Engineer: The target is a ricin B lectin domain-containing protein: MARVFNITMGTGFALSINPKSQDIGGQLILNVLDPGSPLQQWQWLFMPGVQASFLYNPARNLCAAPKSVSQGAHIVLNPMSLEPHSANTFQVLGNVNAAVRPPADTNLNLNAFGNSWAAGTAVGLWSWSGGKANEVWTSTSA

The starting antibody Fv, numbered sequentially along each chain, is: VH: QVQLVQSGAEVKKPGASVKVSCKAFGYTFTTYFMHWVRQAPGQGLEWVGWILPGLGATRYAQKFQGRVTMTRDTSISTAYMELSRLRSDDTAVYYCARNGKNPDGDFESWGQGTMVTVSS VL: DIQMTQSPSSVSASVGDRVTIACQASQYIQSFLNWYQQRPGKAPQLLIYKASSLQSGVPSRFSGSGSGTDFTLTINSLQPEDFATYYCQQDYKGPSTFGGGTKLEIK

Here is the predicted structure of the unmutated complex.
Amino acid sequence: MARVFNITMGTGFALSINPKSQDIGGQLILNVLDPGSPLQQWQWLFMPGVQASFLYNPARNLCAAPKSVSQGAHIVLNPMSLEPHSANTFQVLGNVNAAVRPPADTNLNLNAFGNSWAAGTAVGLWSWSGGKANEVWTSTSA
Amino acid sequence: QVQLVQSGAEVKKPGASVKVSCKAFGYTFTTYFMHWVRQAPGQGLEWVGWILPGLGATRYAQKFQGRVTMTRDTSISTAYMELSRLRSDDTAVYYCARNGKNPDGDFESWGQGTMVTVSS
Amino acid sequence: DIQMTQSPSSVSASVGDRVTIACQASQYIQSFLNWYQQRPGKAPQLLIYKASSLQSGVPSRFSGSGSGTDFTLTINSLQPEDFATYYCQQDYKGPSTFGGGTKLEIK
């Protein structure tokens, strides 16, 4: 059975599907941590040949993916079958306070934009700044 | 070279609004945060908020929530800050500042400042 | 929010003196502490980022040190152009916050 995680930032926030935008193209947000919420439950589905994983939400049967692999791009919901591997997967370099990076450009990582610690904060790709609090994530068993 | 050029000084009465512009040169306007920071006469620096011009996303300091609006026009690389329902304690120099290039989130480049005077 | 406390609020010194300015964060900020110089009538200018890295074009008489919560800006052999106000700022966890400033005056 694949493990289900919350992808947390600090002790009170988690990567979430936006409740107001739960279909393909919906932009992901930072939200108040709710471990039982299906919108915050993710699975890392490993792709053996690419050393990267889908970040899969079982409740919606969709994956997190950057809208494009560029600075400032939002993370959105995509079907798993859309260009598998490089455009819709992530590399994770550990499970505690770790960067989450697109394989196509590992100078970018998952970022809560503007270092804002509020529900609804946009999550996207931004350049690594040395481990500021808004760019490190913990995979916590849900 | 990065340059931020702000609009000129403004004198307003209490209750009015002011809109300050900041035109960016020498970098890709849409890919950096633009911050607004103010400084009342003889006082320290106070963060007002930011805009990410490529997305239009904004965040404001709680004390300004409901009174400040930050916008931009990407076709002319210009950011705007509008502050409404002005009061005398809004008298300050308002700066735009771009955060540093990756990896620094420091305020590497600053506009020259716009003096806003609110007097009855 | 993370509060930044600077000390002293002002200091009088002579050209050639060595001055230290302290900045304390209310919470751990690792080394994400920046220093700015503001001359009268001018916008602030970045001096030091990440606690100890000099911004391009900043003279080597400026140095920064510290980590965690306690940080210091040191100016060796003060020059006439160094009489200004200095601010620290954390950018570890939003919202970014500034210290109250330290005014450096000619004795």
């Amino acid at each position: 059975m694949a493990r289900v995680f919350n992808i947390t930032m600090g002790t009170g926030f988690a990567l979430s599907i936006n409740p107001k935008s739960q279909d393909i193209g919906g932009q992901l947000i930072l939200n108040v941590l709710d471990p039982g919420s299906p919108l915050q439950q993710w699975q890392w589905l490993f792709m053996p040949g690419v050393q990267a994983s889908f970040l899969y939400n079982p409740a919606r049967n969709l994956c997190a993916a950057p809208k494009s692999v560029s600075q400032g791009a939002h993370i959105v919901l995509n079907p798993m079958s859309l260009e598998p591997h490089s455009a819709n997967t992530f590399q994770v370099l550990g499970n505690v306070n770790a960067a989450v990076r697109p394989p196509a450009d590992t100078n970018l990582n998952l970022n809560a934009f503007g270092n804002s610690w509020a529900a609804g904060t946009a999550v996207g790709l931004w350049s690594w700044s040395g481990g500021k609090a808004n760019e490190v994530w913990t995979s916590t068993s849900a | 070279q990065v340059q931020l050029v702000q609009s000129g000084a403004e004198v307003k009465k209490p209750g009015a609004s002011v809109k300050v512009s900041c035109k960016a040169f020498g970098y890709t306007f849409t890919t950096y945060f633009m911050h607004w920071v103010r400084q009342a006469p003889g006082q320290g620096l106070e963060w007002v908020g930011w805009i990410l011009p490529g997305l239009g996303a904004t965040r404001y300091a709680q004390k300004f929530q409901g009174r400040v609006t930050m916008t931009r026009d990407t076709s002319i690389s210009t950011a705007y800050m509008e502050l409404s329902r002005l009061r005398s304690d809004d008298t300050a120099v308002y700066y735009c500042a771009r955060n540093g290039k990756n990896p620094d989130g420091d305020f590497e480049s600053w506009g020259q400042g716009t003096m806003v005077t609110v007097s009855s | 929010d993370i509060q930044m406390t600077q000390s002293p609020s002002s200091v009088s010194a002579s050209v050639g003196d060595r001055v230290t300015i302290a900045c304390q964060a209310s919470q751990y900020i690792q080394s994400f502490l920046n220093w700015y110089q503001q001359r009268p009538g001018k916008a602030p200018q970045l001096l030091i980022y990440k606690a100890s890295s000099l911004q391009s074009g900043v003279p080597s008489r400026f140095s920064g040190s510290g980590s965690g919560t306690d940080f210091t800006l040191t100016i060796n052999s003060l020059q006439p152009e160094d009489f200004a106000t200095y601010y620290c700022q954390q950018d570890y966890k939003g919202p970014s916050t500034f210290g109250g400033g330290t005014k450096l005056e000619i004795k």

Analyst: All structures and outcomes here are computed predictions, untested by experiment.

Engineer: Would heavy L55E, at a CDR-H2 leucine resting on the target's His74 and Phe113, strengthen the grip?

Analyst: No, the predicted grip weakens. The mutant has no reliable pose, but losing hydrophobic contact with those rings may be the cost.

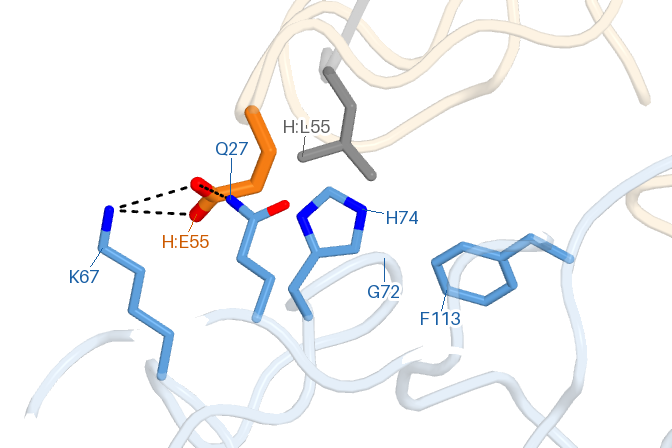
Heavy L55E near target His74 and Phe113, with the old side chain gray, the new one orange and target residues blue. In every panel, a dashed line is a polar contact in that particular model; the description keeps to bonds found in a majority of the models.

Engineer: Take heavy Y32V/F33K/L55Q. Besides Leu55, it replaces Tyr32, which has no steady contact, and Phe33, which lies against target Phe113, Gly114 and Trp126. Would binding suffer?

Analyst: Yes, predicted binding suffers, and the pose is uncertain. Lysine probably suits that aromatic patch poorly, though no single swap can be blamed.

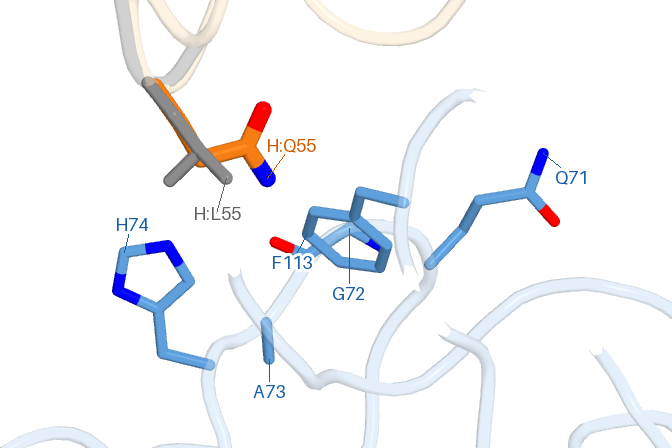
Heavy L55Q, overlaid on the earlier pose, near target His74 and Phe113.

Engineer: Is light S96F favourable? This CDR-L3 serine makes no consistent contact.

Analyst: No, it is predicted to be unfavourable, with no dependable pose to explain why. The start remains the best design so far.

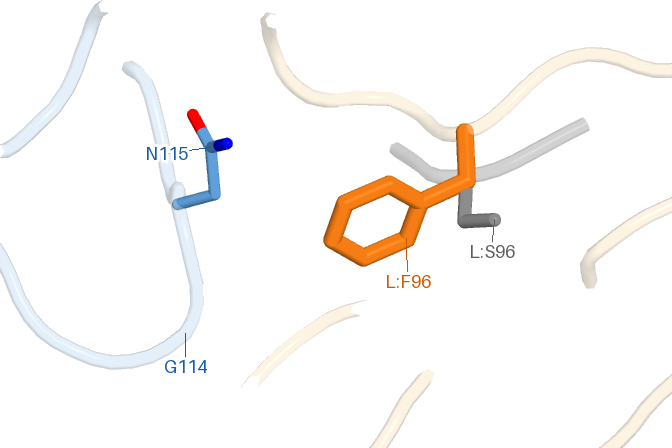
Light S96F near target Gly114 and Asn115.

Engineer: True or false: heavy L55E with light Y92H/S96F boosts affinity. Light Tyr92 touches target Lys132 and Ala133, and its backbone hydrogen-bonds to Asn115 and Ala133.

Analyst: True, predicted affinity rises greatly, making this the best design so far. Heavy Glu55 hydrogen-bonds to target His74, light Phe96 rests on target Asn115, and light His92 keeps the tyrosine's contacts. Light Gln30 gains a bond to the target's Gly131 backbone, while light Phe32 leaves target Ser129. Two of these swaps hurt individually, so they may depend on one another or on Y92H, which is not tested alone.

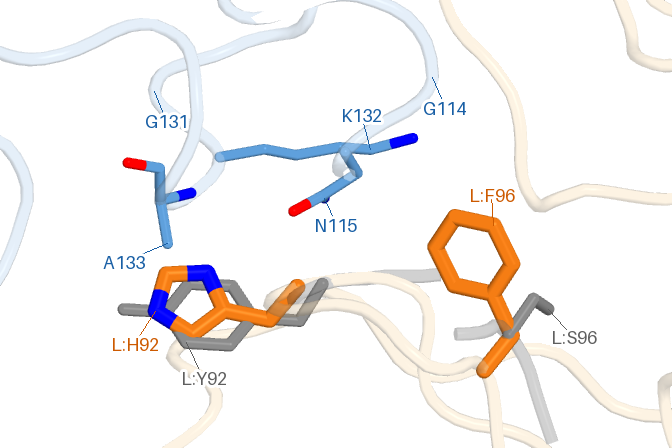
Light Y92H/S96F near target Asn115, Lys132 and Ala133.

Engineer: On that background, does heavy R59H make the binder less effective? Arg59 hydrogen-bonds to the target's Ser116, Thr121 and Gly120 backbone.

Analyst: No, it is modelled as more effective, and the swap stays. His59 retains only the bond and packing with Ser116, while light Lys93 gains contact with target Ala133. The contacts don't readily explain the gain, though shedding a long, charged side chain may help.

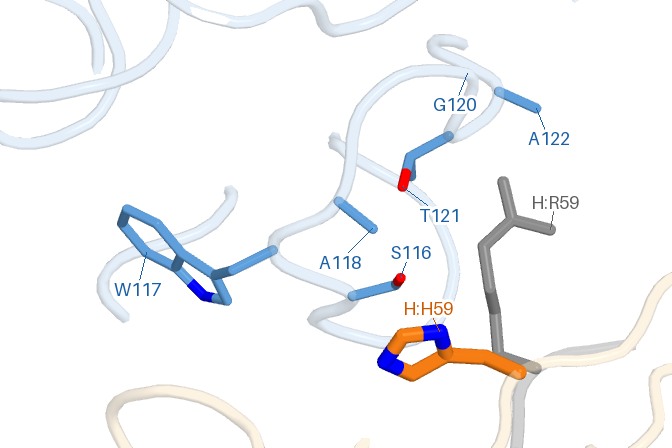
Heavy R59H near target Ser116, Gly120 and Thr121.

Engineer: Would heavy G105Y strengthen the grip? This CDR-H3 glycine only grazes target Lys132.

Analyst: No, predicted binding stays roughly where it is, so glycine remains. Tyrosine meets target Gly114 and Asn115 and hydrogen-bonds to Asn134. Perhaps the cost of accommodating the ring offsets those contacts.

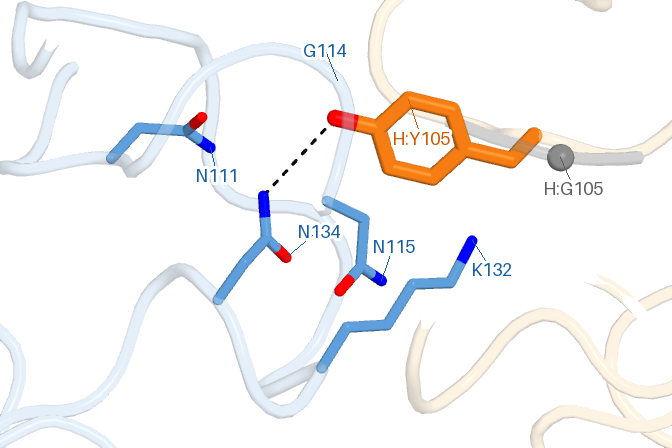
Heavy G105Y near target Gly114, Asn115 and Asn134.

Engineer: If heavy N102G removes the CDR-H3 side chain lying against target Ser129, does binding suffer?

Analyst: No, it is expected to hold steady. Glycine makes no lasting contact, suggesting that this packing contributes little. Asn102 stays.

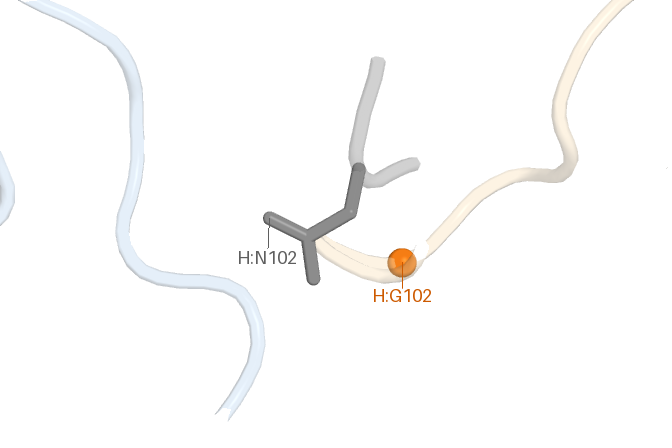
Heavy N102G, with the old binder overlaid on the new pose and no target residue close enough to draw.

Engineer: Is heavy D104K favourable? Asp104 lightly brushes target Gly114, Asn115, Ser129, Lys132 and Asn134.

Analyst: No, it is predicted to be strongly unfavourable. No trustworthy pose emerges, but reversing the charge beside Lys132 plausibly turns attraction into repulsion.

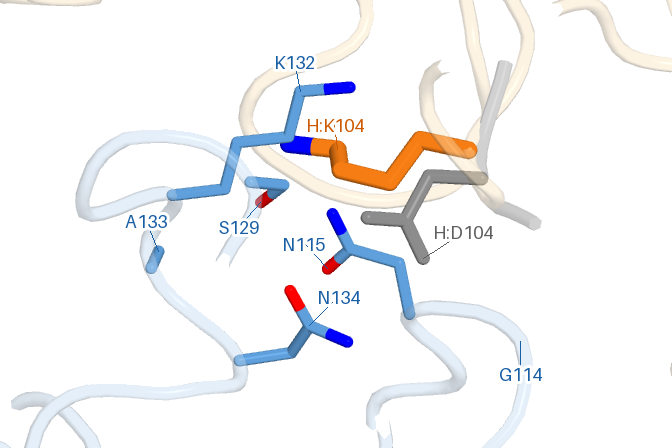
Heavy D104K, overlaid on the earlier pose, near target Asn115, Lys132 and Asn134.

Engineer: True or false: light F32D boosts affinity. This CDR-L1 ring covers target Gly130, Gly131 and Lys132.

Analyst: False, computed affinity falls sharply, and the pose is unresolved. Glycines expose backbone that a flat ring can lie against. Aspartate probably cannot replace that packing, even with a lysine nearby.

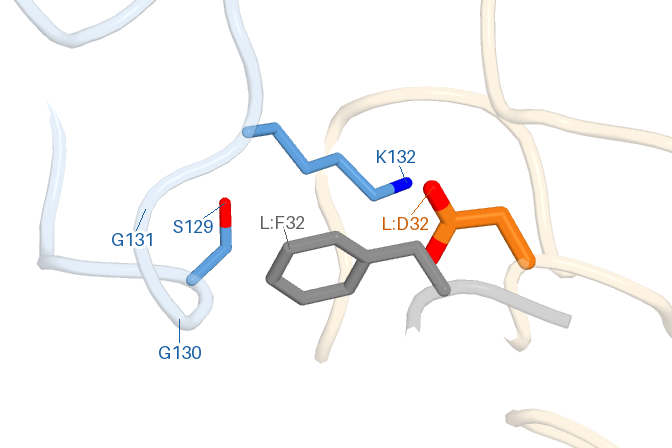
Light F32D near target Gly130, Gly131 and Lys132.

Engineer: Does heavy F33I with light F32Q/F96Q make the binder less effective? Those rings contact the target's Phe113, Gly114 and Trp126 patch, its Gly130 to Lys132 stretch, and Asn115, respectively.

Analyst: Yes, far less effective in the prediction. Heavy Ile33 keeps only target Trp126. Light Gln32 touches target Lys132 and bonds to the Ser129 backbone, light Gln96 bonds to the target's Gly114 backbone, and heavy Glu55 adds a bond to target Gln27. These hydrogen bonds apparently cannot repay the combined loss of aromatic packing.

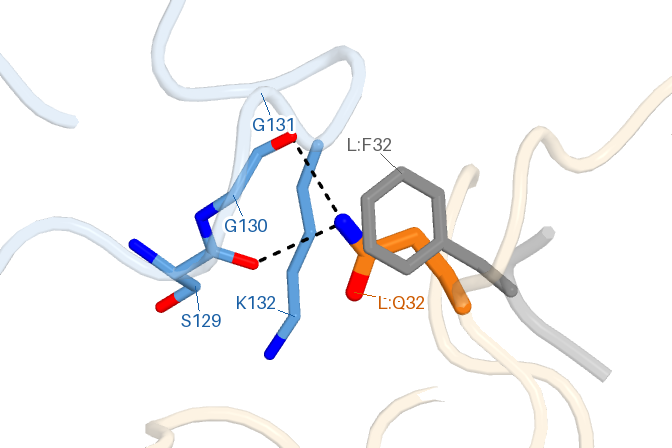
Light F32Q near target Ser129 and Lys132.

Engineer: Would light Q30L strengthen the grip? Gln30, in CDR-L1, hydrogen-bonds to the target's Gly131 backbone.

Analyst: Yes, predicted binding strengthens, and this becomes the best design so far. Leucine loses the bond and merely skims Gly131, so its contacts leave the gain unexplained.

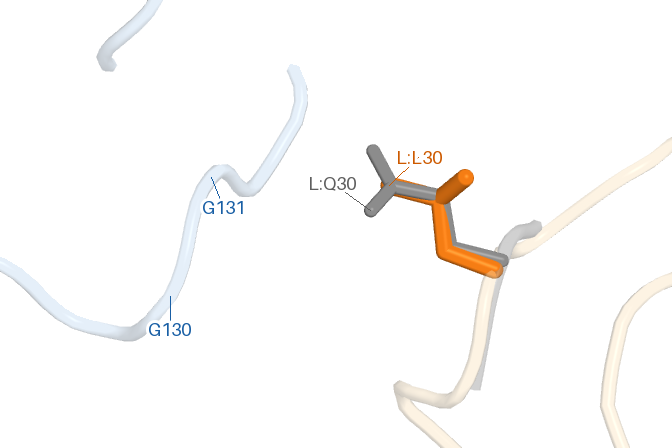
Light Q30L near target Gly130 and Gly131.

Engineer: If heavy E55H replaces the glutamate that touches and hydrogen-bonds to target His74, does binding suffer?

Analyst: Yes, modelled binding suffers. Histidine still touches His74 but loses the hydrogen bond, which seems useful in this background. Glu55 stays.

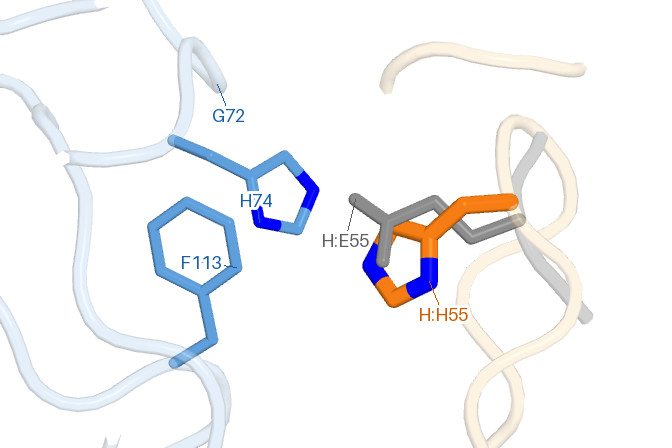
Heavy E55H near target His74 and Phe113.

Engineer: Is heavy T31M/H59Q with light K93T favourable? Heavy Thr31 grazes target Trp126, heavy His59 bonds to target Ser116, and light Lys93 lies against target Trp117 and Ala133.

Analyst: No, the prediction is strongly unfavourable. Heavy Met31 brushes target Gln71 and Trp126, and heavy Gln59 preserves the Ser116 contacts. Light Thr93 keeps Trp117 but loses Ala133, and light His92 loses target Lys132. Reduced CDR-L3 packing may be responsible, but the swaps are not separated.

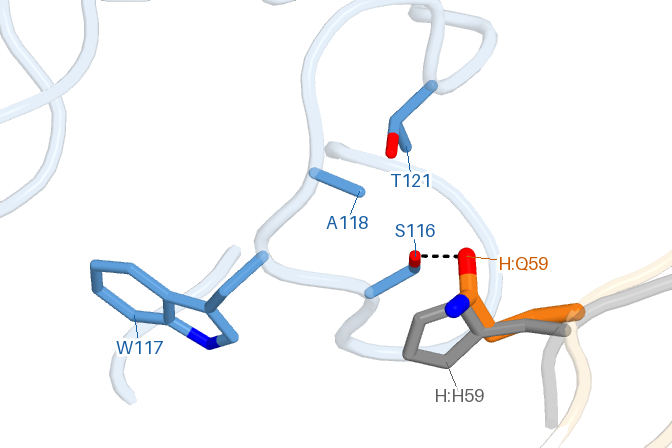
Heavy H59Q near target Ser116 and Trp117.

Engineer: True or false: heavy H59A, removing the ring bonded to target Ser116, boosts affinity.

Analyst: False, predicted affinity stays about level, so His59 remains. Alanine hardly reaches Ser116, suggesting that the bond is dispensable and that R59H helps mainly by removing arginine.

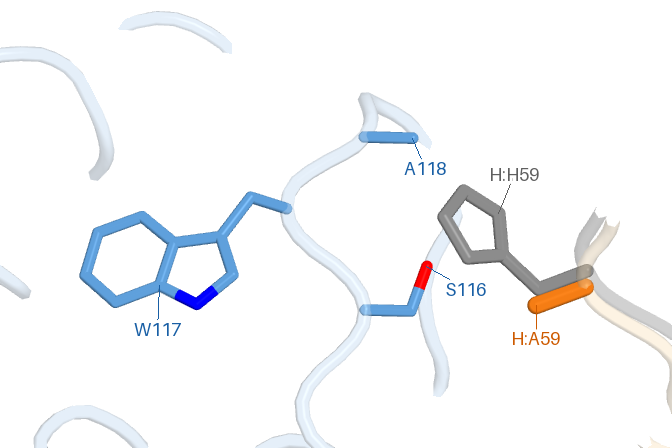
Heavy H59A near target Ser116, Trp117 and Ala118.

Engineer: Which design is best overall?

Analyst: The one carrying heavy L55E/R59H and light Q30L/Y92H/S96F, which is predicted to bind far better than the start, with a confidently modelled interface: VH: QVQLVQSGAEVKKPGASVKVSCKAFGYTFTTYFMHWVRQAPGQGLEWVGWILPGEGATHYAQKFQGRVTMTRDTSISTAYMELSRLRSDDTAVYYCARNGKNPDGDFESWGQGTMVTVSS VL: DIQMTQSPSSVSASVGDRVTIACQASQYILSFLNWYQQRPGKAPQLLIYKASSLQSGVPSRFSGSGSGTDFTLTINSLQPEDFATYYCQQDHKGPFTFGGGTKLEIK

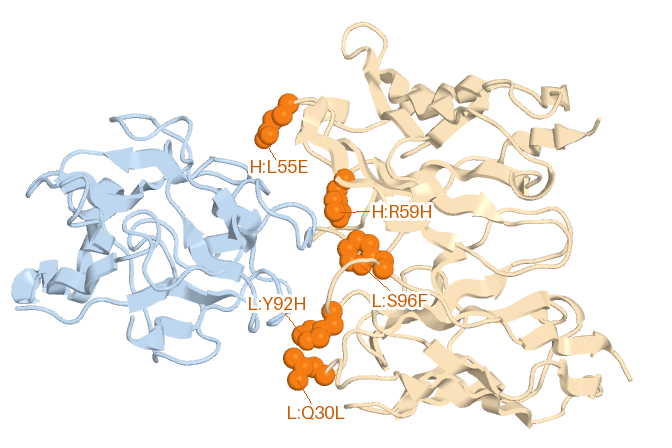
The whole final complex, with the target pale blue, the binder pale orange and side chains that differ from the start as orange spheres.

Engineer: What does this target want from a binder?

Analyst: The predictions favour aromatic rings against a site made mostly of loops. Heavy Phe33 covers target Phe113 and Trp126, heavy Trp50 meets target Gly114, and light Phe32 lies along target Gly130 to Lys132. They also favour acidic partners for target Lys132, which forms salt bridges with heavy Asp104 and light Asp91. The backbone of light His92 and Gly94 holds target Asn115, while light Lys93 reaches target Trp117 and Ala133.

Heavy Glu55, light His92 and light Phe96 are favoured as a set. Leucine is preferred to glutamine at light 30, and histidine or alanine serves at heavy 59. The predictions argue against a positive charge at heavy 104 and against trading the contacting phenylalanines for smaller or polar side chains, even when that adds hydrogen bonds.